User: The target is tRNA threonylcarbamoyladenosine biosynthesis protein TsaE, from Mycoplasmatota.

Target sequence: MNYNHLINTLNNKEKILVKTIEDLHLVVNKILSLNKQFIYLIGDFGAGKTAFVKALAKALGINQEITSPSFNFMFSYNKLIHIDLDNYNSDLSEFEDYFEDKFVAIEWANKLKFLYNNSVVIFIKMLENEEREFNIHW

Starting minibinder: NNNIDLSKKTKDELKELRKAAYKLQEKLHDFLDSGGEDGSLPDYTLDEAREALEEVQEFIREVNEYLNQ

Backbone model:
Amino acid sequence: MNYNHLINTLNNKEKILVKTIEDLHLVVNKILSLNKQFIYLIGDFGAGKTAFVKALAKALGINQEITSPSFNFMFSYNKLIHIDLDNYNSDLSEFEDYFEDKFVAIEWANKLKFLYNNSVVIFIKMLENEEREFNIHW
Amino acid sequence: NNNIDLSKKTKDELKELRKAAYKLQEKLHDFLDSGGEDGSLPDYTLDEAREALEEVQEFIREVNEYLNQ
């Protein structure tokens, strides 16, 4: 997957260091302030993609337990679409009817070839000390 | 799910079944989120909705298995 093509059209960036799970609100607050409909999450297994989606969902007033869709590929909520591309072998066009005006959080988004308009891309890197580095592009 | 024979469905039929199932999943998620958090619904109703959601999600996984080949 060519990550450079995903971000070449995005001119802004910010790095946020997350030391504990409680620090995820810093990233969520930033993402919400950008108000981009499509949120692309790229990172290795266990890097924190689903943990971020849980924190985002909570900030959106979604009170259900959030888990990765896995082989369901998509979970739809009132204000949020949660997509997991890890086991998905097609493009997003089959899900477009569900997007409406909801935020769309996409795990394993490195499998995509292009971005929709109105996008923010987040690279999540687990550091050697178990902290997480969120590299945000918009 | 009641042992629907997905092997006899076309790709388009599978996609239509999945579309309907995703819509039901959304409705069940919305129902559980609105009713469970304000305490307006009895527990047995919420439990029935959770069971229906699990059945829908299992059905979607089965359909996706055929489509993702």

Structures and binding effects alike are evaluated in silico, not measured.

Is binding to the target worse or better with the binder substitution p.His29Glu?

Expert: Worse, by prediction. In the binder's first helix, His29 rests against target Gln64, Phe75 and Tyr77 and hydrogen-bonds to the Ser76 backbone. The mutant has no reliable bound structure, perhaps because a carboxylate cannot replace the ring's packing or donate a hydrogen bond. The starting design remains the baseline.

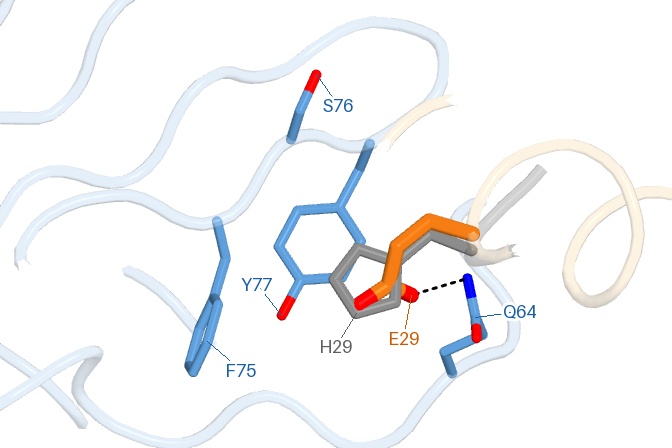
Binder p.His29Glu, with the old side chain gray, the new one orange, and target Gln64, Phe75, Ser76 and Tyr77 blue. These views use one predicted model apiece and draw its polar contacts as dashes; only those that persist from model to model count as bonds in the text.

User: Estimate whether p.Lys23Glu improves, impairs, or maintains binding.

Expert: Likely maintains. Either side chain only grazes target Tyr98, which may be why reversing the charge matters little. Binder Lys19 loses its salt bridge to target Asp97 at no evident net cost. The baseline stays.

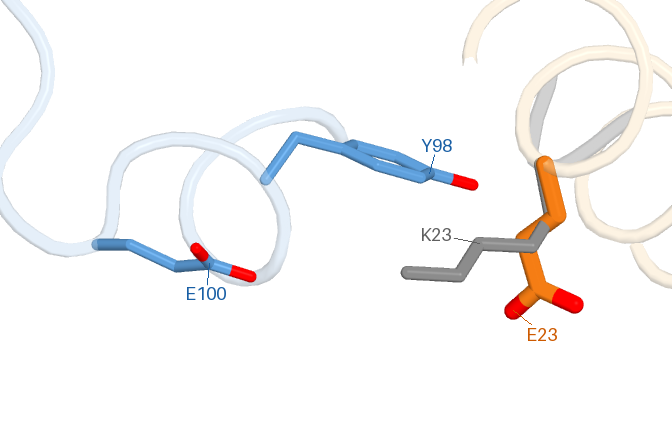
Binder p.Lys23Glu beside target Tyr98 and Glu100.

User: Would p.Tyr22Phe be a gain or a loss for binding?

Expert: A predicted loss. Binder Tyr22 nestles against target Met74, Phe95 and Tyr98 and hydrogen-bonds to the Asn72 backbone. Phenylalanine keeps the ring, yet the mutant cannot be placed with confidence, suggesting that the hydroxyl helps anchor it. Tyrosine stays.

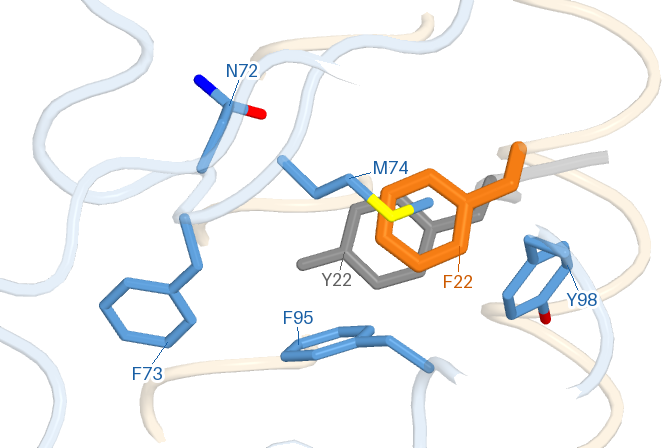
Binder p.Tyr22Phe among target Asn72, Met74, Phe95 and Tyr98.

User: Give me a call on p.Tyr22Val + p.Leu32Lys + p.Glu37Met + p.Gln57Ala: keep, cut, or indifferent?

Expert: Cut; predicted binding worsens greatly, and no dependable complex emerges. In the baseline, binder Leu32 brushes target Gln64, Glu37 meets target Asn63, and Gln57 lies against target Asn72 and Phe75. Valine lacks the ring and hydroxyl of binder Tyr22, a plausible cause, but this mutant cannot separate the substitutions' effects.

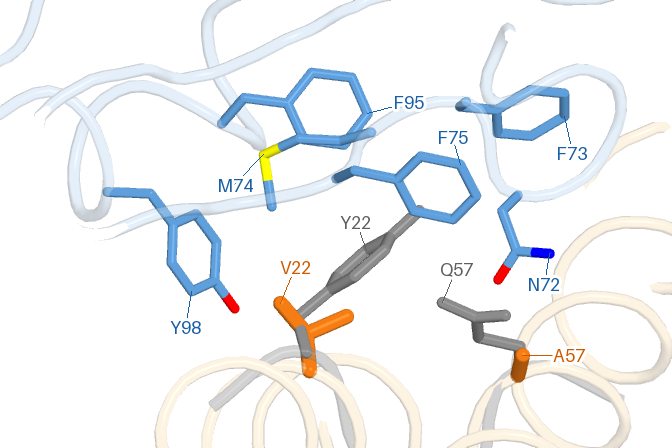
Binder p.Tyr22Val + p.Gln57Ala, overlaid on the baseline pose, near target Asn72, Met74, Phe75 and Tyr98.

User: Identify the impact of p.Tyr22Trp on binding strength.

Expert: Computed binding strength decreases, and the binder's placement becomes uncertain. Tryptophan is aromatic but bulkier, and lacks the hydroxyl that reaches the target's Asn72 backbone. Taken with phenylalanine, this suggests that an aromatic ring alone is not enough, so the baseline keeps Tyr22.

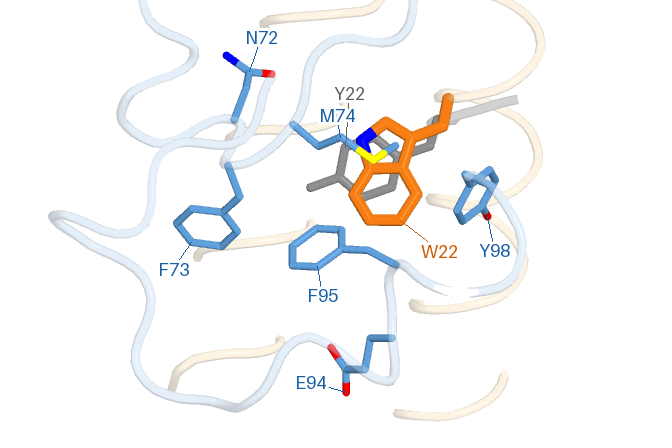
Binder p.Tyr22Trp among target Asn72, Met74, Phe95 and Tyr98.

User: Is binding worse or better with p.Asp30Asn?

Expert: Better, as modelled, and this mutant becomes the baseline. Aspartate and asparagine alike touch target Asn78 and hydrogen-bond to its backbone, so these contacts do not explain the gain. Possibly a neutral amide is easier to shield from water than a charged carboxylate.

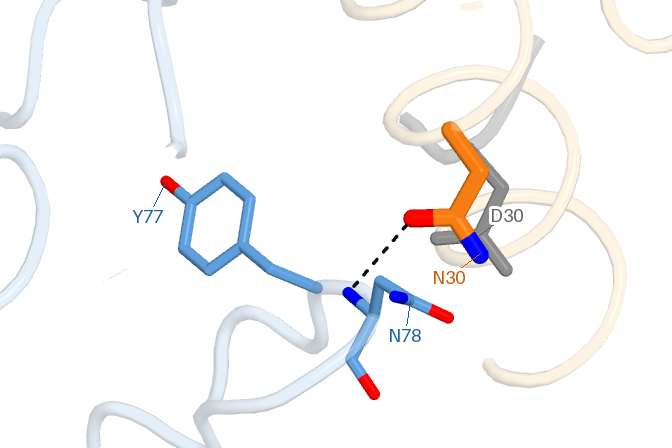
Binder p.Asp30Asn beside target Tyr77 and Asn78.

User: Estimate whether p.Lys9Tyr + p.Leu24Gln + p.Asn30Asp + p.Asn68Lys improves, impairs, or maintains binding.

Expert: Likely impairs, severely, leaving no trustworthy bound arrangement. In the baseline, binder Lys9 and Leu24 make no lasting target contact, and Asn68 only skims target Phe73 and Asn87. Restoring binder Asp30 undoes the favorable change beside target Asn78, though the other substitutions may contribute too. None is carried forward.

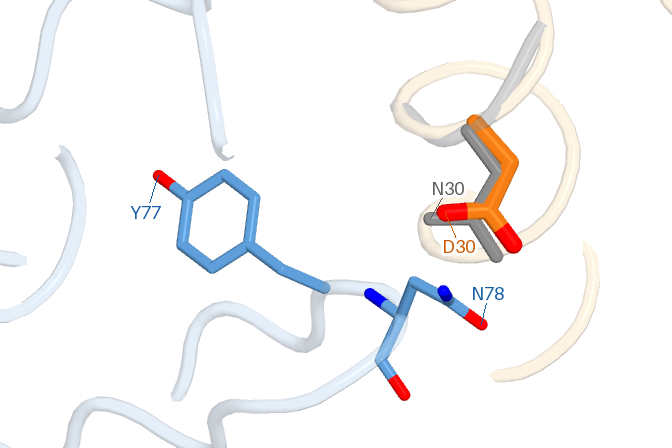
Binder p.Asn30Asp beside target Tyr77 and Asn78.

User: Would p.Asn64Ser be a gain or a loss?

Expert: An expected loss. In the binder's second helix, Asn64 hydrogen-bonds to the backbone of target Phe71 and Asn72. The shorter serine keeps the Phe71 bond and touches target Phe71 and Phe73, but no longer bonds to Asn72. Other contacts shift too, with binder Lys15 losing its salt bridge to target Glu94, so the cost may not be purely local. Asparagine stays.

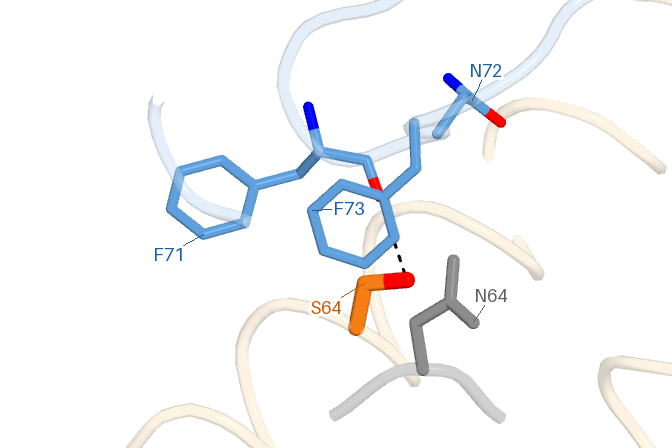
Binder p.Asn64Ser against target Phe71, Asn72 and Phe73.

User: Give me a call on p.Gln25Met: keep, cut, or indifferent?

Expert: Cut; modelled binding worsens. Binder Gln25 lies against target Phe75 and hydrogen-bonds to the Ser76 backbone. Methionine preserves the packing without the bond, suggesting that this position needs a polar tip as well as length.

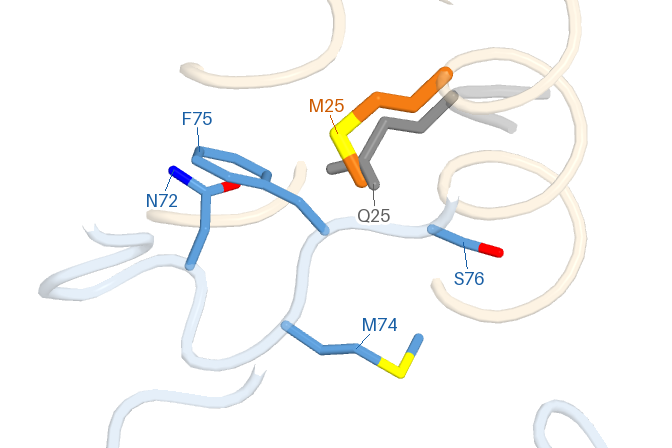
Binder p.Gln25Met near target Met74, Phe75 and Ser76.

User: Identify the impact of p.Arg18Ile on binding strength.

Expert: Predicted binding strength decreases sharply. Binder Arg18 forms a salt bridge with target Glu94, whereas the short, uncharged isoleucine makes only glancing contact with target Tyr98. Reach and positive charge appear important here, and arginine stays.

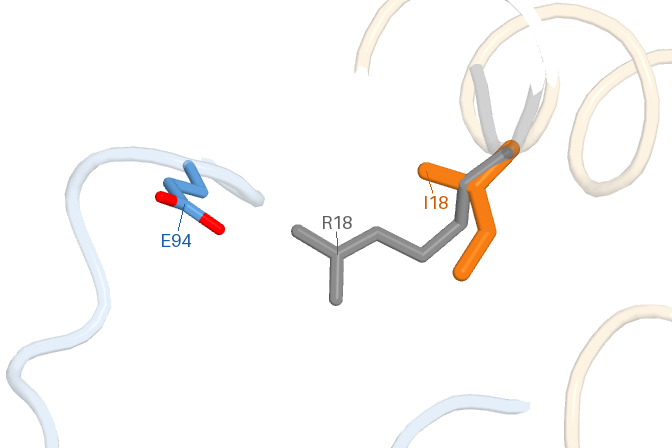
Binder p.Arg18Ile opposite target Glu94.

User: Is binding worse or better with p.Asp33Tyr?

Expert: Far worse, by prediction. Binder Asp33 tucks against Ile62 and Gln64 in a target loop, hydrogen-bonding to the backbone of Asn63 and Gln64. The mutant has no convincing fit, possibly because a large ring crowds a loop that suits a compact polar group. The baseline stands.

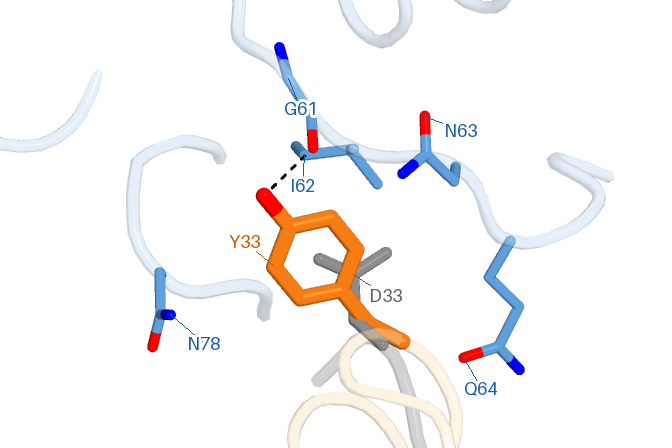
Binder p.Asp33Tyr beside target Ile62, Asn63 and Gln64.

User: Estimate whether p.Asn68Tyr improves, impairs, or maintains binding.

Expert: Likely maintains. Binder Asn68 hardly reaches target Phe73 and Asn87, while tyrosine leans on target Phe73 and Tyr88 and hydrogen-bonds to Glu94. Binder Glu37 also gains a hydrogen bond to target Asn63. The added contacts leave the flat outcome unexplained, and the baseline keeps asparagine.

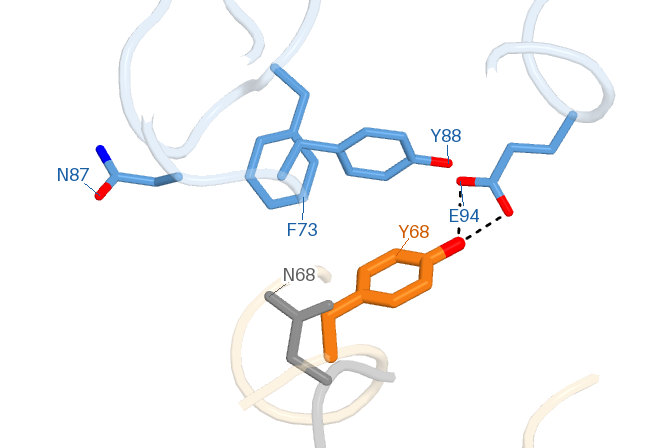
Binder p.Asn68Tyr near target Phe73, Asn87, Tyr88 and Glu94.

User: Would p.Tyr22Phe + p.Glu26Met + p.His29Gln + p.Asp33Asn be a gain or a loss?

Expert: A large predicted loss, with no well-defined complex. The binder gives up the Tyr22 hydroxyl, the Glu26 charge that pairs with target Lys102, the His29 ring against target Phe75 and Tyr77, and the Asp33 charge beside target Asn63. Only p.Tyr22Phe has been assessed alone, unfavorably, so the share of each other substitution is unknown. The baseline stays.

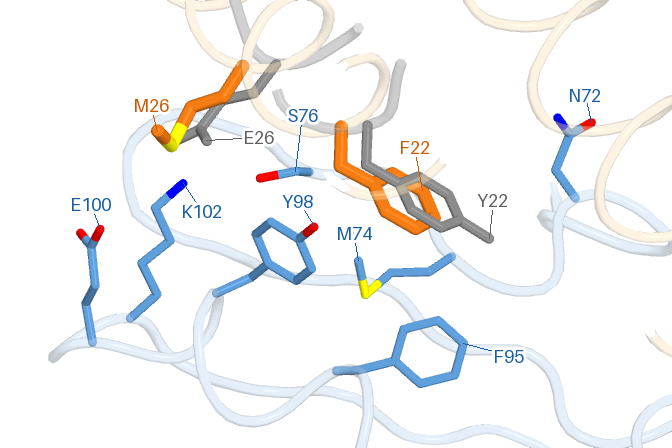
Binder p.Tyr22Phe + p.Glu26Met near target Asn72, Ser76, Tyr98 and Lys102.

User: Give me a call on p.Lys19Phe + p.Tyr22Trp + p.His29Met + p.Asn64Tyr: keep, cut, or indifferent?

Expert: Cut; computed binding worsens greatly, and the bound position is unresolved. Binder Lys19 only brushes target Tyr98 in this baseline, but binder Tyr22, His29 and Asn64 all hydrogen-bond to the target's backbone. More hydrophobic replacements plausibly disrupt that network, though the size of the drop cannot be pinned on any one.

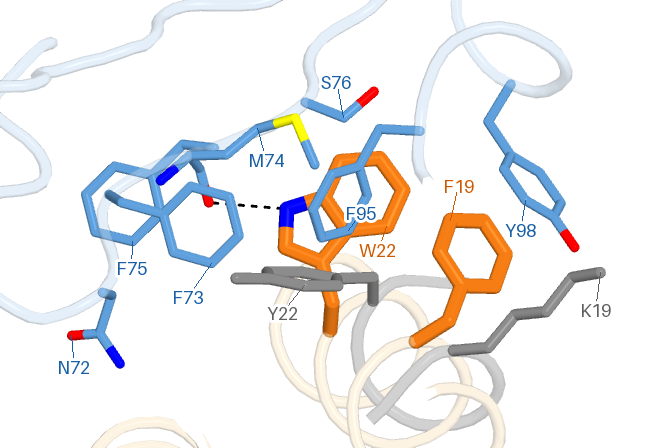
Binder p.Lys19Phe + p.Tyr22Trp near target Asn72, Met74, Phe95 and Tyr98.

User: Identify the impact of p.Arg61Pro on binding strength.

Expert: Binding strength is expected to decrease. Binder Arg61 rests on target Phe71, and proline touches Asn72 as well, so lost contact is not the explanation. Proline lacks a backbone amide hydrogen and may distort the binder's second helix. Arginine stays.

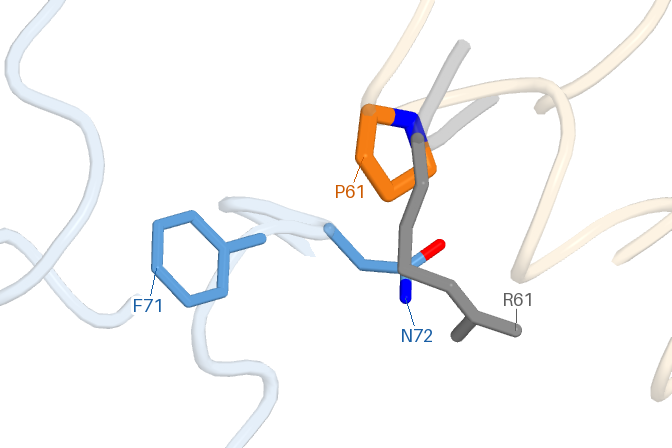
Binder p.Arg61Pro against target Phe71 and Asn72.

User: Is binding worse or better with p.Gln57Asn?

Expert: Better, by prediction, so it joins p.Asp30Asn in the baseline. Binder Gln57 touches target Phe75 and has a backbone hydrogen bond with Asn72, whereas asparagine simply sits against Asn72. Meanwhile, binder Gln25 gains a hydrogen bond to the target's Met74 backbone, and binder Arg61 reaches target Asn72. The shorter side chain may let the helices settle more snugly.

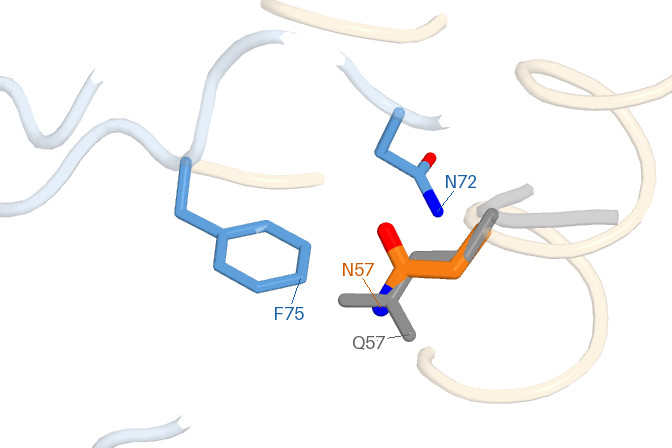
Binder p.Gln57Asn beside target Asn72 and Phe75.

User: Estimate whether p.Leu32Ile + p.Gly36Ile + p.Asp38Ser + p.Leu41Val improves, impairs, or maintains binding.

Expert: Likely improves, and all four enter the baseline. Binder Leu32 only grazes target Gln64, and binder Gly36 has no lasting contact. In the mutant, Ile32 presses against target Gln64, and Ile36 covers target Asn63 and Gln64. Binder positions 38 and 41 stay out of steady contact, while Glu26 loses its hydrogen bond to target Ser76. Fuller packing against the target loop is a plausible reason for the gain, but no substitution is isolated.

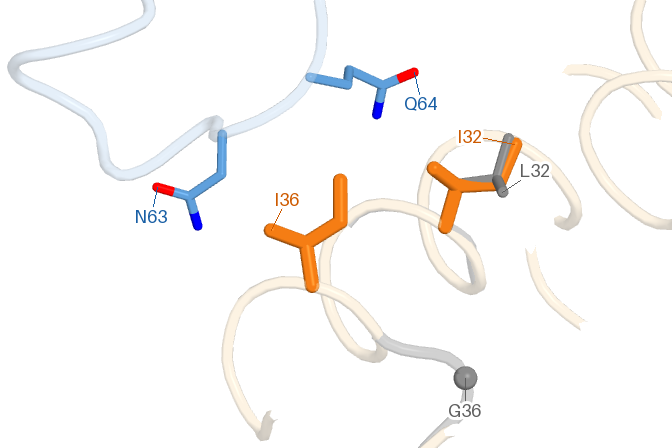
Binder p.Leu32Ile + p.Gly36Ile beside target Asn63 and Gln64, with the old binder overlaid on the new pose.

User: Which design is best overall?

Expert: The one carrying p.Asp30Asn + p.Leu32Ile + p.Gly36Ile + p.Asp38Ser + p.Leu41Val + p.Gln57Asn. It is predicted to bind far better than the start, with a confidently modelled interface.

Its sequence: NNNIDLSKKTKDELKELRKAAYKLQEKLHNFIDSGIESGSVPDYTLDEAREALEEVNEFIREVNEYLNQ

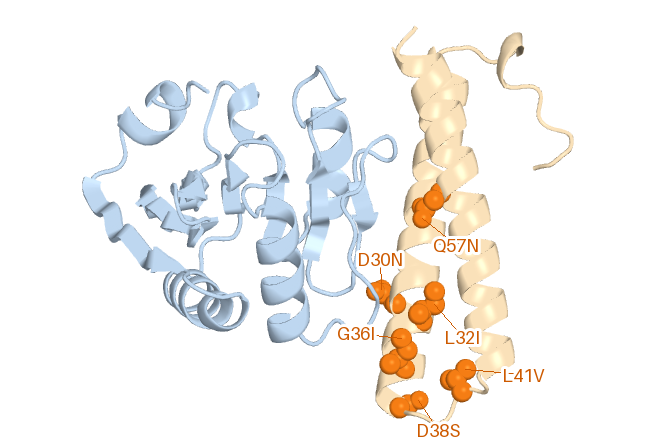
The whole final complex, with the target pale blue, the binder pale orange, and side chains that differ from the start as orange spheres.

User: What does this target want from a binder?

Expert: The predictions favor side chains that pack against the target while hydrogen-bonding to its backbone from Phe71 to Asn78. On the binder's first helix, that means tyrosine with its hydroxyl at 22, glutamine at 25, histidine at 29, and neutral asparagine over aspartate at 30. On the second helix, asparagine is favored over serine at 64, and over glutamine at 57, where it only packs.

Flanking this core, the predictions favor a long, positive arginine at binder position 18 for target Glu94, and a compact aspartate at 33 for the target's Ile62 to Gln64 loop. Isoleucines at binder positions 32 and 36 appear to suit that loop too, though their support comes only from a combined mutant.

They disfavor trading the backbone-bonding groups for hydrophobic bulk, removing the arginine at 18, placing a large ring at 33, or putting proline into the helix at 61. Reversing the charge at 23 or adding contacts with tyrosine at 68 brings no predicted benefit.